Q: What is the target, and where does the binder sit?

A: It is XPR_3720, a UPF0102 protein from Xanthomonas arboricola pv. pruni. The binder, a nanobody, covers an alanine-rich helical face and a neighbouring strand. All structures and binding outcomes here come from computation rather than experiment.

Q: These are the starting sequences.

Target: MPAARQQRGAAVEAAARALLEQAGLRLVVGNANYRGGELDLVMRDGQALVFVEVRYRRDNRFGGGAASVDARKRRKLVLAAQLFLAHHPALATLPCRFDVVEASGEPPVLNWIRDAFRADDC

Nanobody: QVQLQESGGGLVQAGGSLRLTCALSERASSADTLGWFRQPPGKEREFVASLRLSDGRTHYTDSVKGRFTISRDNAENTLYLQMNSLKTEDTAVYYCAAIESLDDNGYTVRVYWGQGTQVTVSS

Computed backbone of the complex, before any changes:
Amino acid sequence: MPAARQQRGAAVEAAARALLEQAGLRLVVGNANYRGGELDLVMRDGQALVFVEVRYRRDNRFGGGAASVDARKRRKLVLAAQLFLAHHPALATLPCRFDVVEASGEPPVLNWIRDAFRADDC
Amino acid sequence: QVQLQESGGGLVQAGGSLRLTCALSERASSADTLGWFRQPPGKEREFVASLRLSDGRTHYTDSVKGRFTISRDNAENTLYLQMNSLKTEDTAVYYCAAIESLDDNGYTVRVYWGQGTQVTVSS
């Protein structure tokens, strides 16, 4: 059911935000949509700007090793982050990183992977 | 198994107040964080408030800050959401959640959801 899958994705994204906020990150913006792609969550971790990809996996239930985001998706995320920073110049000088929150199973298990991949010009 | 049951929803006029209650099973004592989420009509489920059990630290989404208060009664194993100065945009199904850490650093968690209680704020 596409609608049920979309609602599960949103519930997982809301839980991911709660996880990150309890760890001390602060929300800058959620669900930012730009022509180059979407950013699920943009957060601050102290002086760092953190772009968070939230994804639900049905196939691979092993954590850690399945944390990689494929190269095409990484490029789309990097472009979306660059467009976000162009529209928010006050944030553009902050160091930044990309994190992933993976979700699987029912009830869902969320796995937060800090600094999951690097972009040259964050 | 962790079980969560919400109650206290209903119809209220804008500006009014409601208190939501979430009864937690005794197995919910393994949770590190309790929370409230909501799903407005035609929209996605969103975070409202959370309470970390170890130190009582709370977090709120911006749209409810100053109006909503999350709290817990340890003796009754009950989580509350006091909602004041309600607005029509607060209309949603409200869900209780329990978040259990599966590792020592809190990077891996399991999330349990309740069944939801309807809150309707009329203008």

How do they meet?

A: Numbering runs sequentially along each chain, without an antibody scheme. Binder framework residues, including Phe37 and Phe47, cover the target helix, while CDR1 and CDR2 meet target Gln22. CDR3 pairs through its backbone with the target stretch from Pro108 to Trp112. Every edit is to the binder, and each variant is built on and compared with the template, the best design so far.

Q: How would you categorise p.Leu102Ser, in CDR3?

A: Affinity-reducing, by prediction. Binder Leu102 rests against target Val109, whereas the serine variant has no reliable pose. A small polar side chain probably covers that hydrophobic spot poorly. The starting design remains the template.

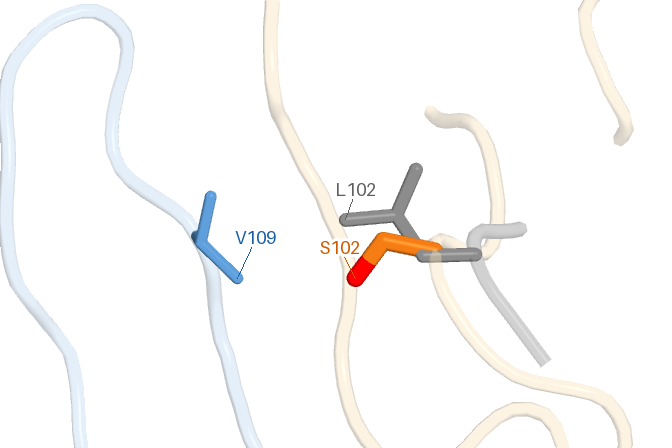
The edit p.Leu102Ser beside target Val109, laid onto the template's pose, with the old side chain gray, the new one orange and target residues blue. Dashes in these pictures mark polar contacts in a single prediction; the discussion ignores those that don't recur across predictions.

Q: Should I prioritize p.Arg110Leu, also in CDR3?

A: No; predicted binding falls, and the template stays. Binder Arg110 lies against target Pro107 and Val109, but with leucine the placement becomes uncertain. Arginine's long chain may cover these nonpolar residues in a way that shorter, branched leucine cannot.

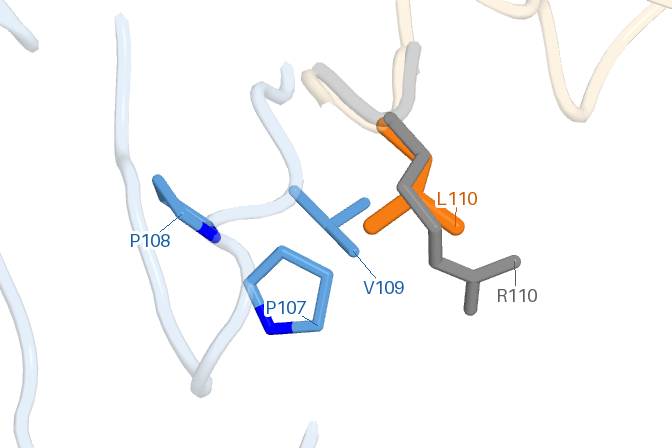
The edit p.Arg110Leu with target Pro107, Pro108 and Val109.

Q: After p.Val109Ser, does the binder hold the target more or less avidly?

A: Less avidly, the predictions suggest, so the edit is dropped. Binder Val109, in CDR3, touches target Leu19 and forms a backbone hydrogen bond with target Leu110. The variant yields no dependable pose. Serine could in principle keep that bond, so the likelier loss is valine's hydrophobic contact or its preference for strands.

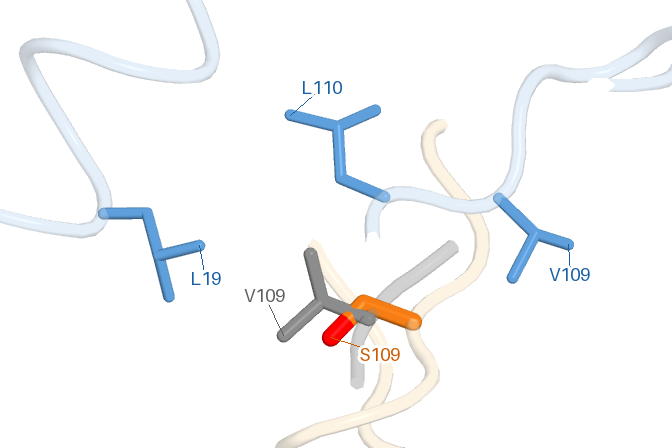
The edit p.Val109Ser, laid onto the template's pose, with target Leu19, Val109 and Leu110.

Q: Does p.Ser101Pro make a better or a worse binder?

A: A better one, as modelled, and it becomes the template. Neither residue at this CDR3 position touches the target consistently, so contacts do not explain the gain. Proline restricts the backbone and may steady the loop.

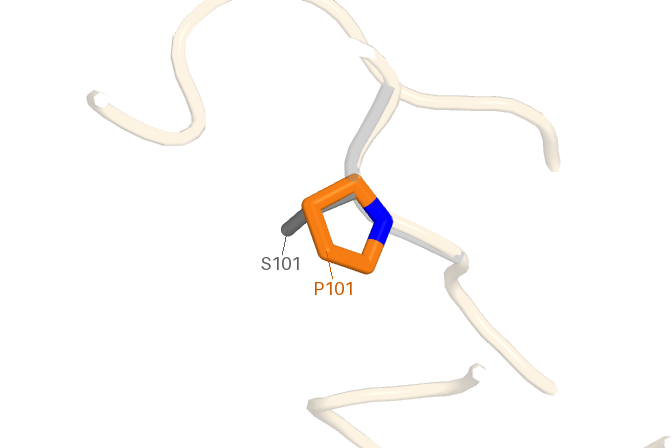
The edit p.Ser101Pro, with no target residue near enough to draw.

Q: Is p.Ile99Phe likely to make the binder stickier?

A: Yes, it is predicted to be far stickier. Binder Ile99, in CDR3, only grazes target Ala18, while phenylalanine settles against both Ala15 and Ala18. Small alanines leave room along a helix, which the ring plausibly fills. Binder His59 also gains a hydrogen bond to target Gln22. The template now carries Pro101 and Phe99.

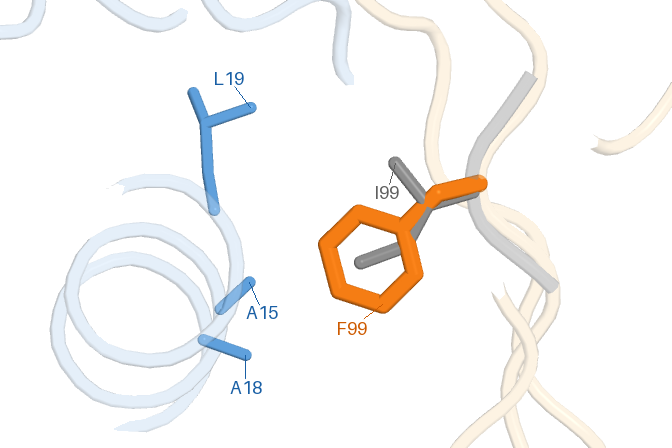
The edit p.Ile99Phe with target Ala15, Ala18 and Leu19.

Q: Which category fits p.Asp32Asn, in CDR1?

A: Affinity-neutral, by prediction, so the template stands. Neither residue makes lasting contact with the target, and the negative charge here appears to matter little.

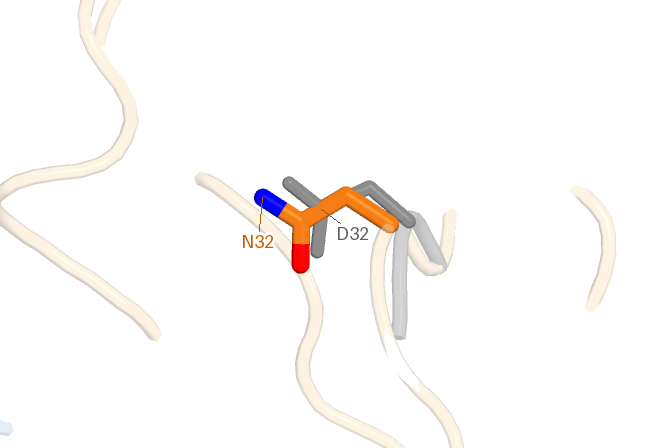
The edit p.Asp32Asn, with no target residue close enough to show.

Q: Does p.Phe99Leu deserve priority?

A: Not particularly; predicted binding is about the same, and Phe99 stays. Leucine trades the contacts with target Ala15 and Ala18 for one with Leu19, and binder Val109 gains contact with target Leu110. A ring seems unnecessary. Since isoleucine is as large as leucine, shape probably matters more than bulk alone.

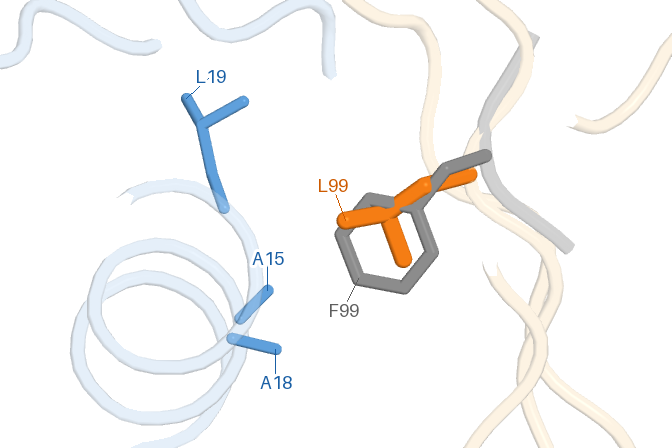
The edit p.Phe99Leu with target Ala15, Ala18 and Leu19.

Q: With p.Gly106Val in CDR3, is binding more or less avid?

A: Apparently neither; modelled binding holds level, and the glycine is retained. Both residues merely brush target Leu19, so the added side chain finds little to cover.

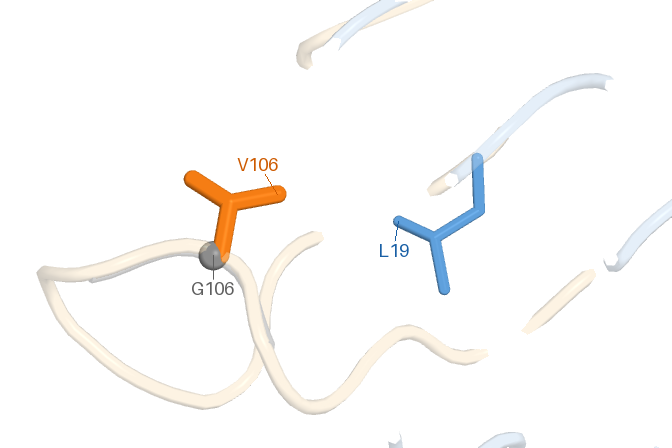
The edit p.Gly106Val with target Leu19.

Q: Do p.Thr33Ile, p.Asp104Pro and p.Tyr107Arg together make a better or a worse binder?

A: A better one, by prediction, and all three enter the template. In CDR1, Ile33 leans on target Gln22 as threonine does. In CDR3, position 104 has no regular contact before or after. Binder Arg107 keeps tyrosine's backbone pairing with target Trp112 and its packing on Trp112 and Arg114, but replaces a hydrogen bond to Arg114 with a nearby like charge. Binder Arg57 gains a backbone hydrogen bond to target Gln22. This variant cannot show which edit helps.

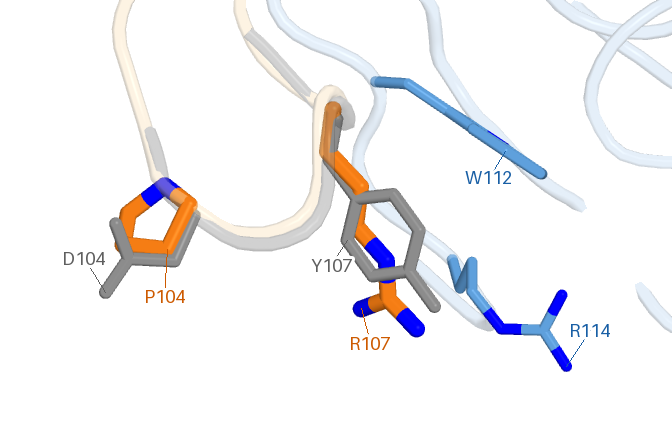
The edits p.Tyr107Arg and p.Asp104Pro with target Trp112 and Arg114.

Q: Is p.Arg52Glu, in CDR2, likely to add stickiness?

A: No, it is predicted to be far less sticky, and Arg52 is kept. The arginine hydrogen-bonds to the backbone of target Gln22, which glutamate hardly reaches. Binder Arg57 also loses its backbone bond to Gln22. An exposed carbonyl near the end of a helix suits a positive hydrogen-bond donor, and glutamate is a negative acceptor.

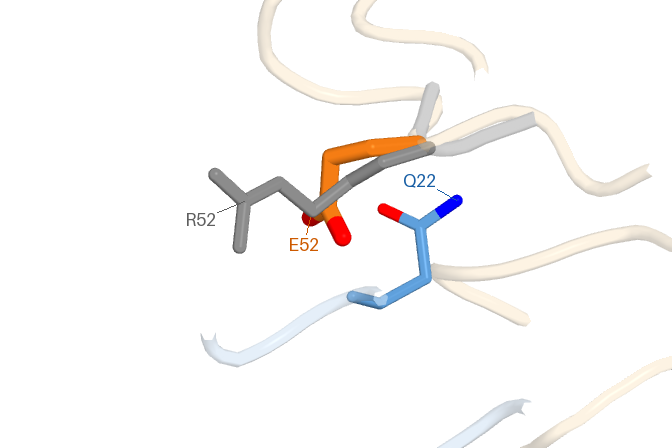
The edit p.Arg52Glu with target Gln22.

Q: How would you classify p.Arg52Thr?

A: Strongly affinity-reducing, as computed, leaving the template unchanged. Threonine does hydrogen-bond to target Gln22, but arginine's bond to the backbone is gone, as is the backbone bond from binder Arg57. The trouble therefore seems to go beyond negative charge.

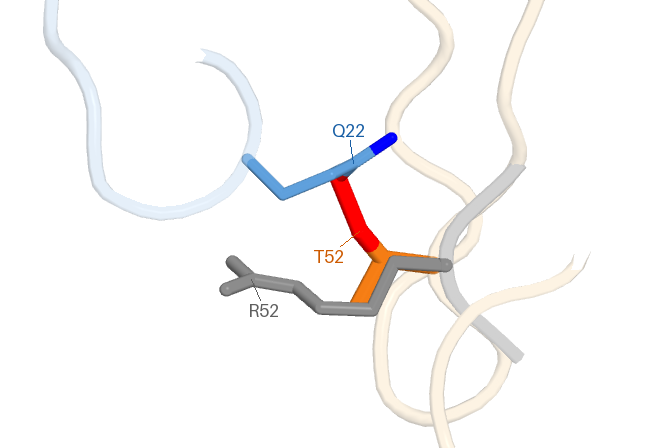
The edit p.Arg52Thr with target Gln22.

Q: Should I prioritize p.Tyr112Trp, at the end of CDR3?

A: No particular reason; expected binding is similar, and tyrosine stays. Either ring lies against target Pro107. Aromatic faces suit proline, and the larger one finds no new partner.

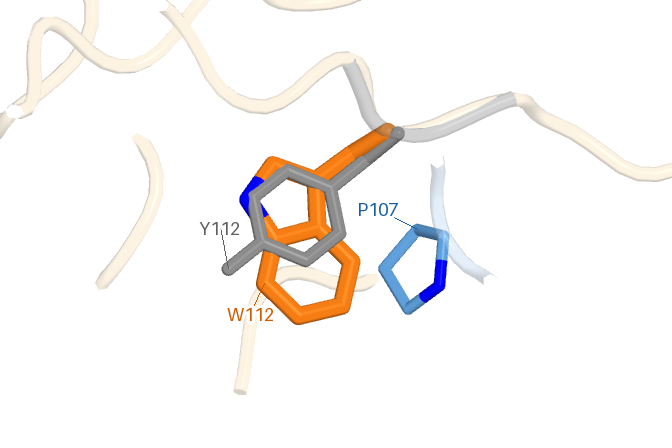
The edit p.Tyr112Trp with target Pro107.

Q: After p.Arg107Tyr, does the binder attach more or less avidly?

A: Neither, the predictions suggest, so the template keeps Arg107. Tyrosine removes the like charge near target Arg114 while preserving the backbone bond to Trp112 and the packing on both. The earlier triple variant's gain thus probably comes from Ile33, Pro104 or the pair.

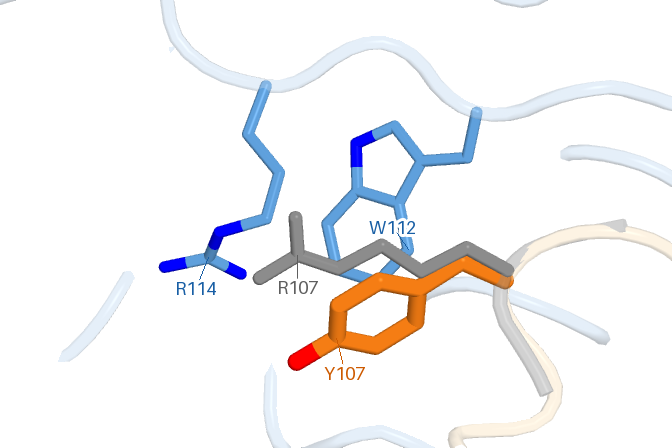
The edit p.Arg107Tyr with target Trp112 and Arg114.

Q: Is the binder better or worse with p.Val111Ile, in CDR3?

A: Neither; it stays comparable in the model, and valine is retained. Both residues touch target Ala15 and Leu110 and pair with the backbone of Pro108. Binder Phe99 picks up target Leu19, without evident benefit.

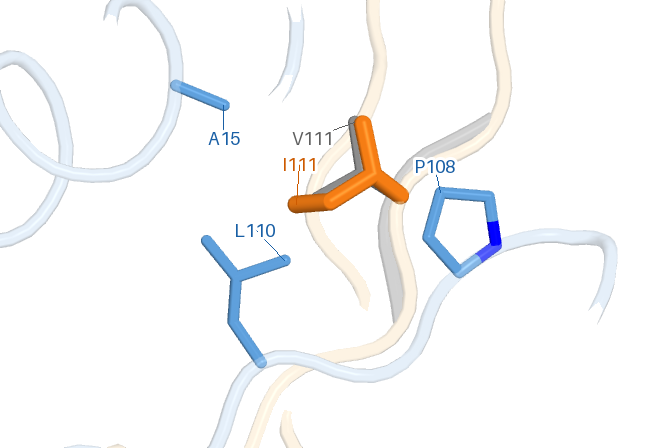
The edit p.Val111Ile with target Ala15, Pro108 and Leu110.

Q: Are p.Phe99Val, p.Arg107Tyr and p.Arg110Phe together likely to make it stickier?

A: No, far less sticky by prediction, and the template stands. In the template, binder Phe99 covers target Ala15 and Ala18, Arg107 meets Trp112 and Arg114, and Arg110 covers Pro107 and Val109. The variant cannot be placed with confidence. Tyr107 is tolerated alone, so suspicion falls on the short valine, the loss of Arg110, or both.

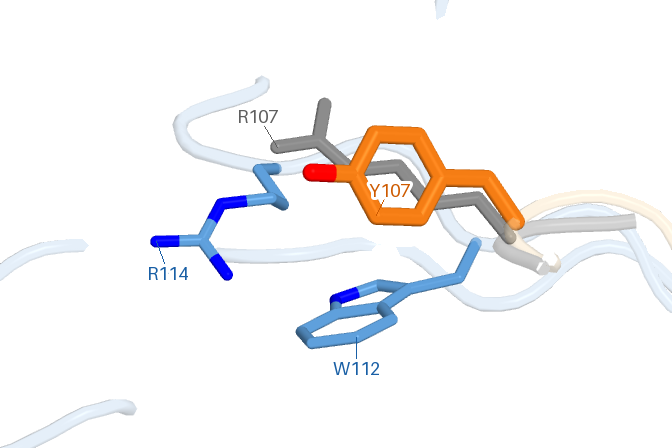
The edit p.Arg107Tyr from this variant, with target Trp112 and Arg114.

Q: What category does p.Val109Ile fall into?

A: Affinity-neutral, as modelled, so valine stays. Isoleucine preserves the contact with target Leu19 and the backbone bond to Leu110. Binder Phe99 gains target Leu19, while binder Val111 loses target Ala15. Set beside the serine result, this suggests that the position needs a branched hydrophobic residue.

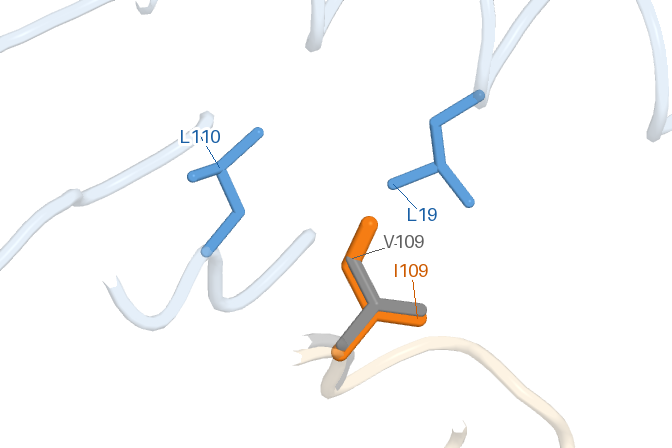
The edit p.Val109Ile with target Leu19 and Leu110.

Q: Is p.Arg52Gln one to prioritize?

A: No; predicted binding falls, though less than with glutamate or threonine, and the template holds. Glutamine only skims target Gln22. Binder Arg57 again loses its backbone bond, and binder Phe99 slips off target Ala18. Arginine's reach and positive charge may both matter here.

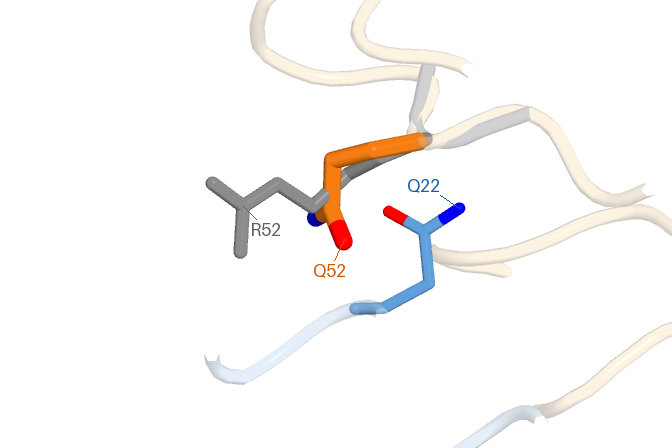
The edit p.Arg52Gln with target Gln22.

Q: After p.Phe99Tyr, p.Gly106Val and p.Arg110Tyr, is binding more or less avid?

A: Less avid, by prediction, so none is adopted. Binder Tyr99 hydrogen-bonds to the backbone of target Ala15 and packs on Ala15 and Leu19, but leaves Ala18. Binder Val106 just brushes target Leu19 and Trp112. Binder Tyr110 keeps target Val109 but loses Pro107. Elsewhere, binder Leu102 parts from target Val109, and binder Val109 gains target Leu110. Val106 is neutral alone, which points to the tyrosines without separating them.

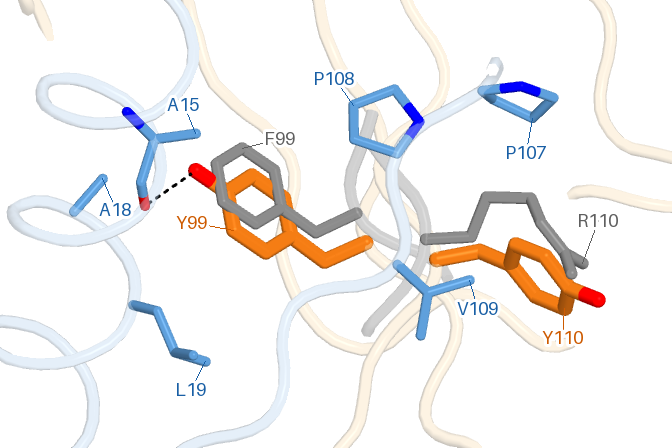
The edits p.Phe99Tyr and p.Arg110Tyr with target Ala15, Ala18, Leu19, Pro107, Pro108 and Val109.

Q: Which design is best overall?

A: The one carrying p.Thr33Ile, p.Ile99Phe, p.Ser101Pro, p.Asp104Pro and p.Tyr107Arg. It is predicted to bind far better than the starting design, with a confidently modelled interface.

Its sequence is: QVQLQESGGGLVQAGGSLRLTCALSERASSADILGWFRQPPGKEREFVASLRLSDGRTHYTDSVKGRFTISRDNAENTLYLQMNSLKTEDTAVYYCAAFEPLDPNGRTVRVYWGQGTQVTVSS

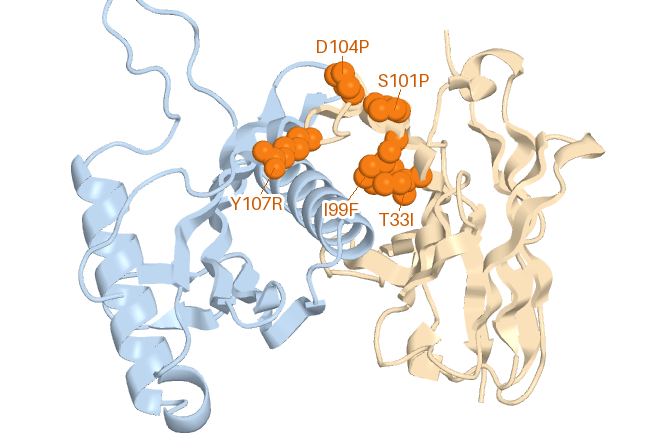
The whole complex, with the target pale blue, the binder pale orange and side chains that differ from the start as orange spheres.

Q: What does this target want from a binder?

A: On the helix, the predictions favor hydrophobic cover: phenylalanine or leucine at binder position 99, alongside framework Phe37, Phe47 and Trp113, which remain untested. At target Gln22 they favor binder Arg52 bonding to the backbone, amid contacts from binder Ile33, Ser50, Arg57 and His59.

Along the strand, they favor intact backbone pairing through binder positions 107, 109 and 111, with valine or isoleucine at the latter two. Binder Leu102 and Arg110 cover target Val109. Position 107 accepts arginine or tyrosine, and 112 tyrosine or tryptophan. Proline is favored at 101 despite making no steady contact, and possibly at 104.

They argue against serine at binder 102 or 109, isoleucine at 99, and replacing Arg52. Every variant lacking Arg110 also fares worse, though only leucine is tested there alone. Slightly larger side chains at 109, 111 or 112 bring no predicted gain.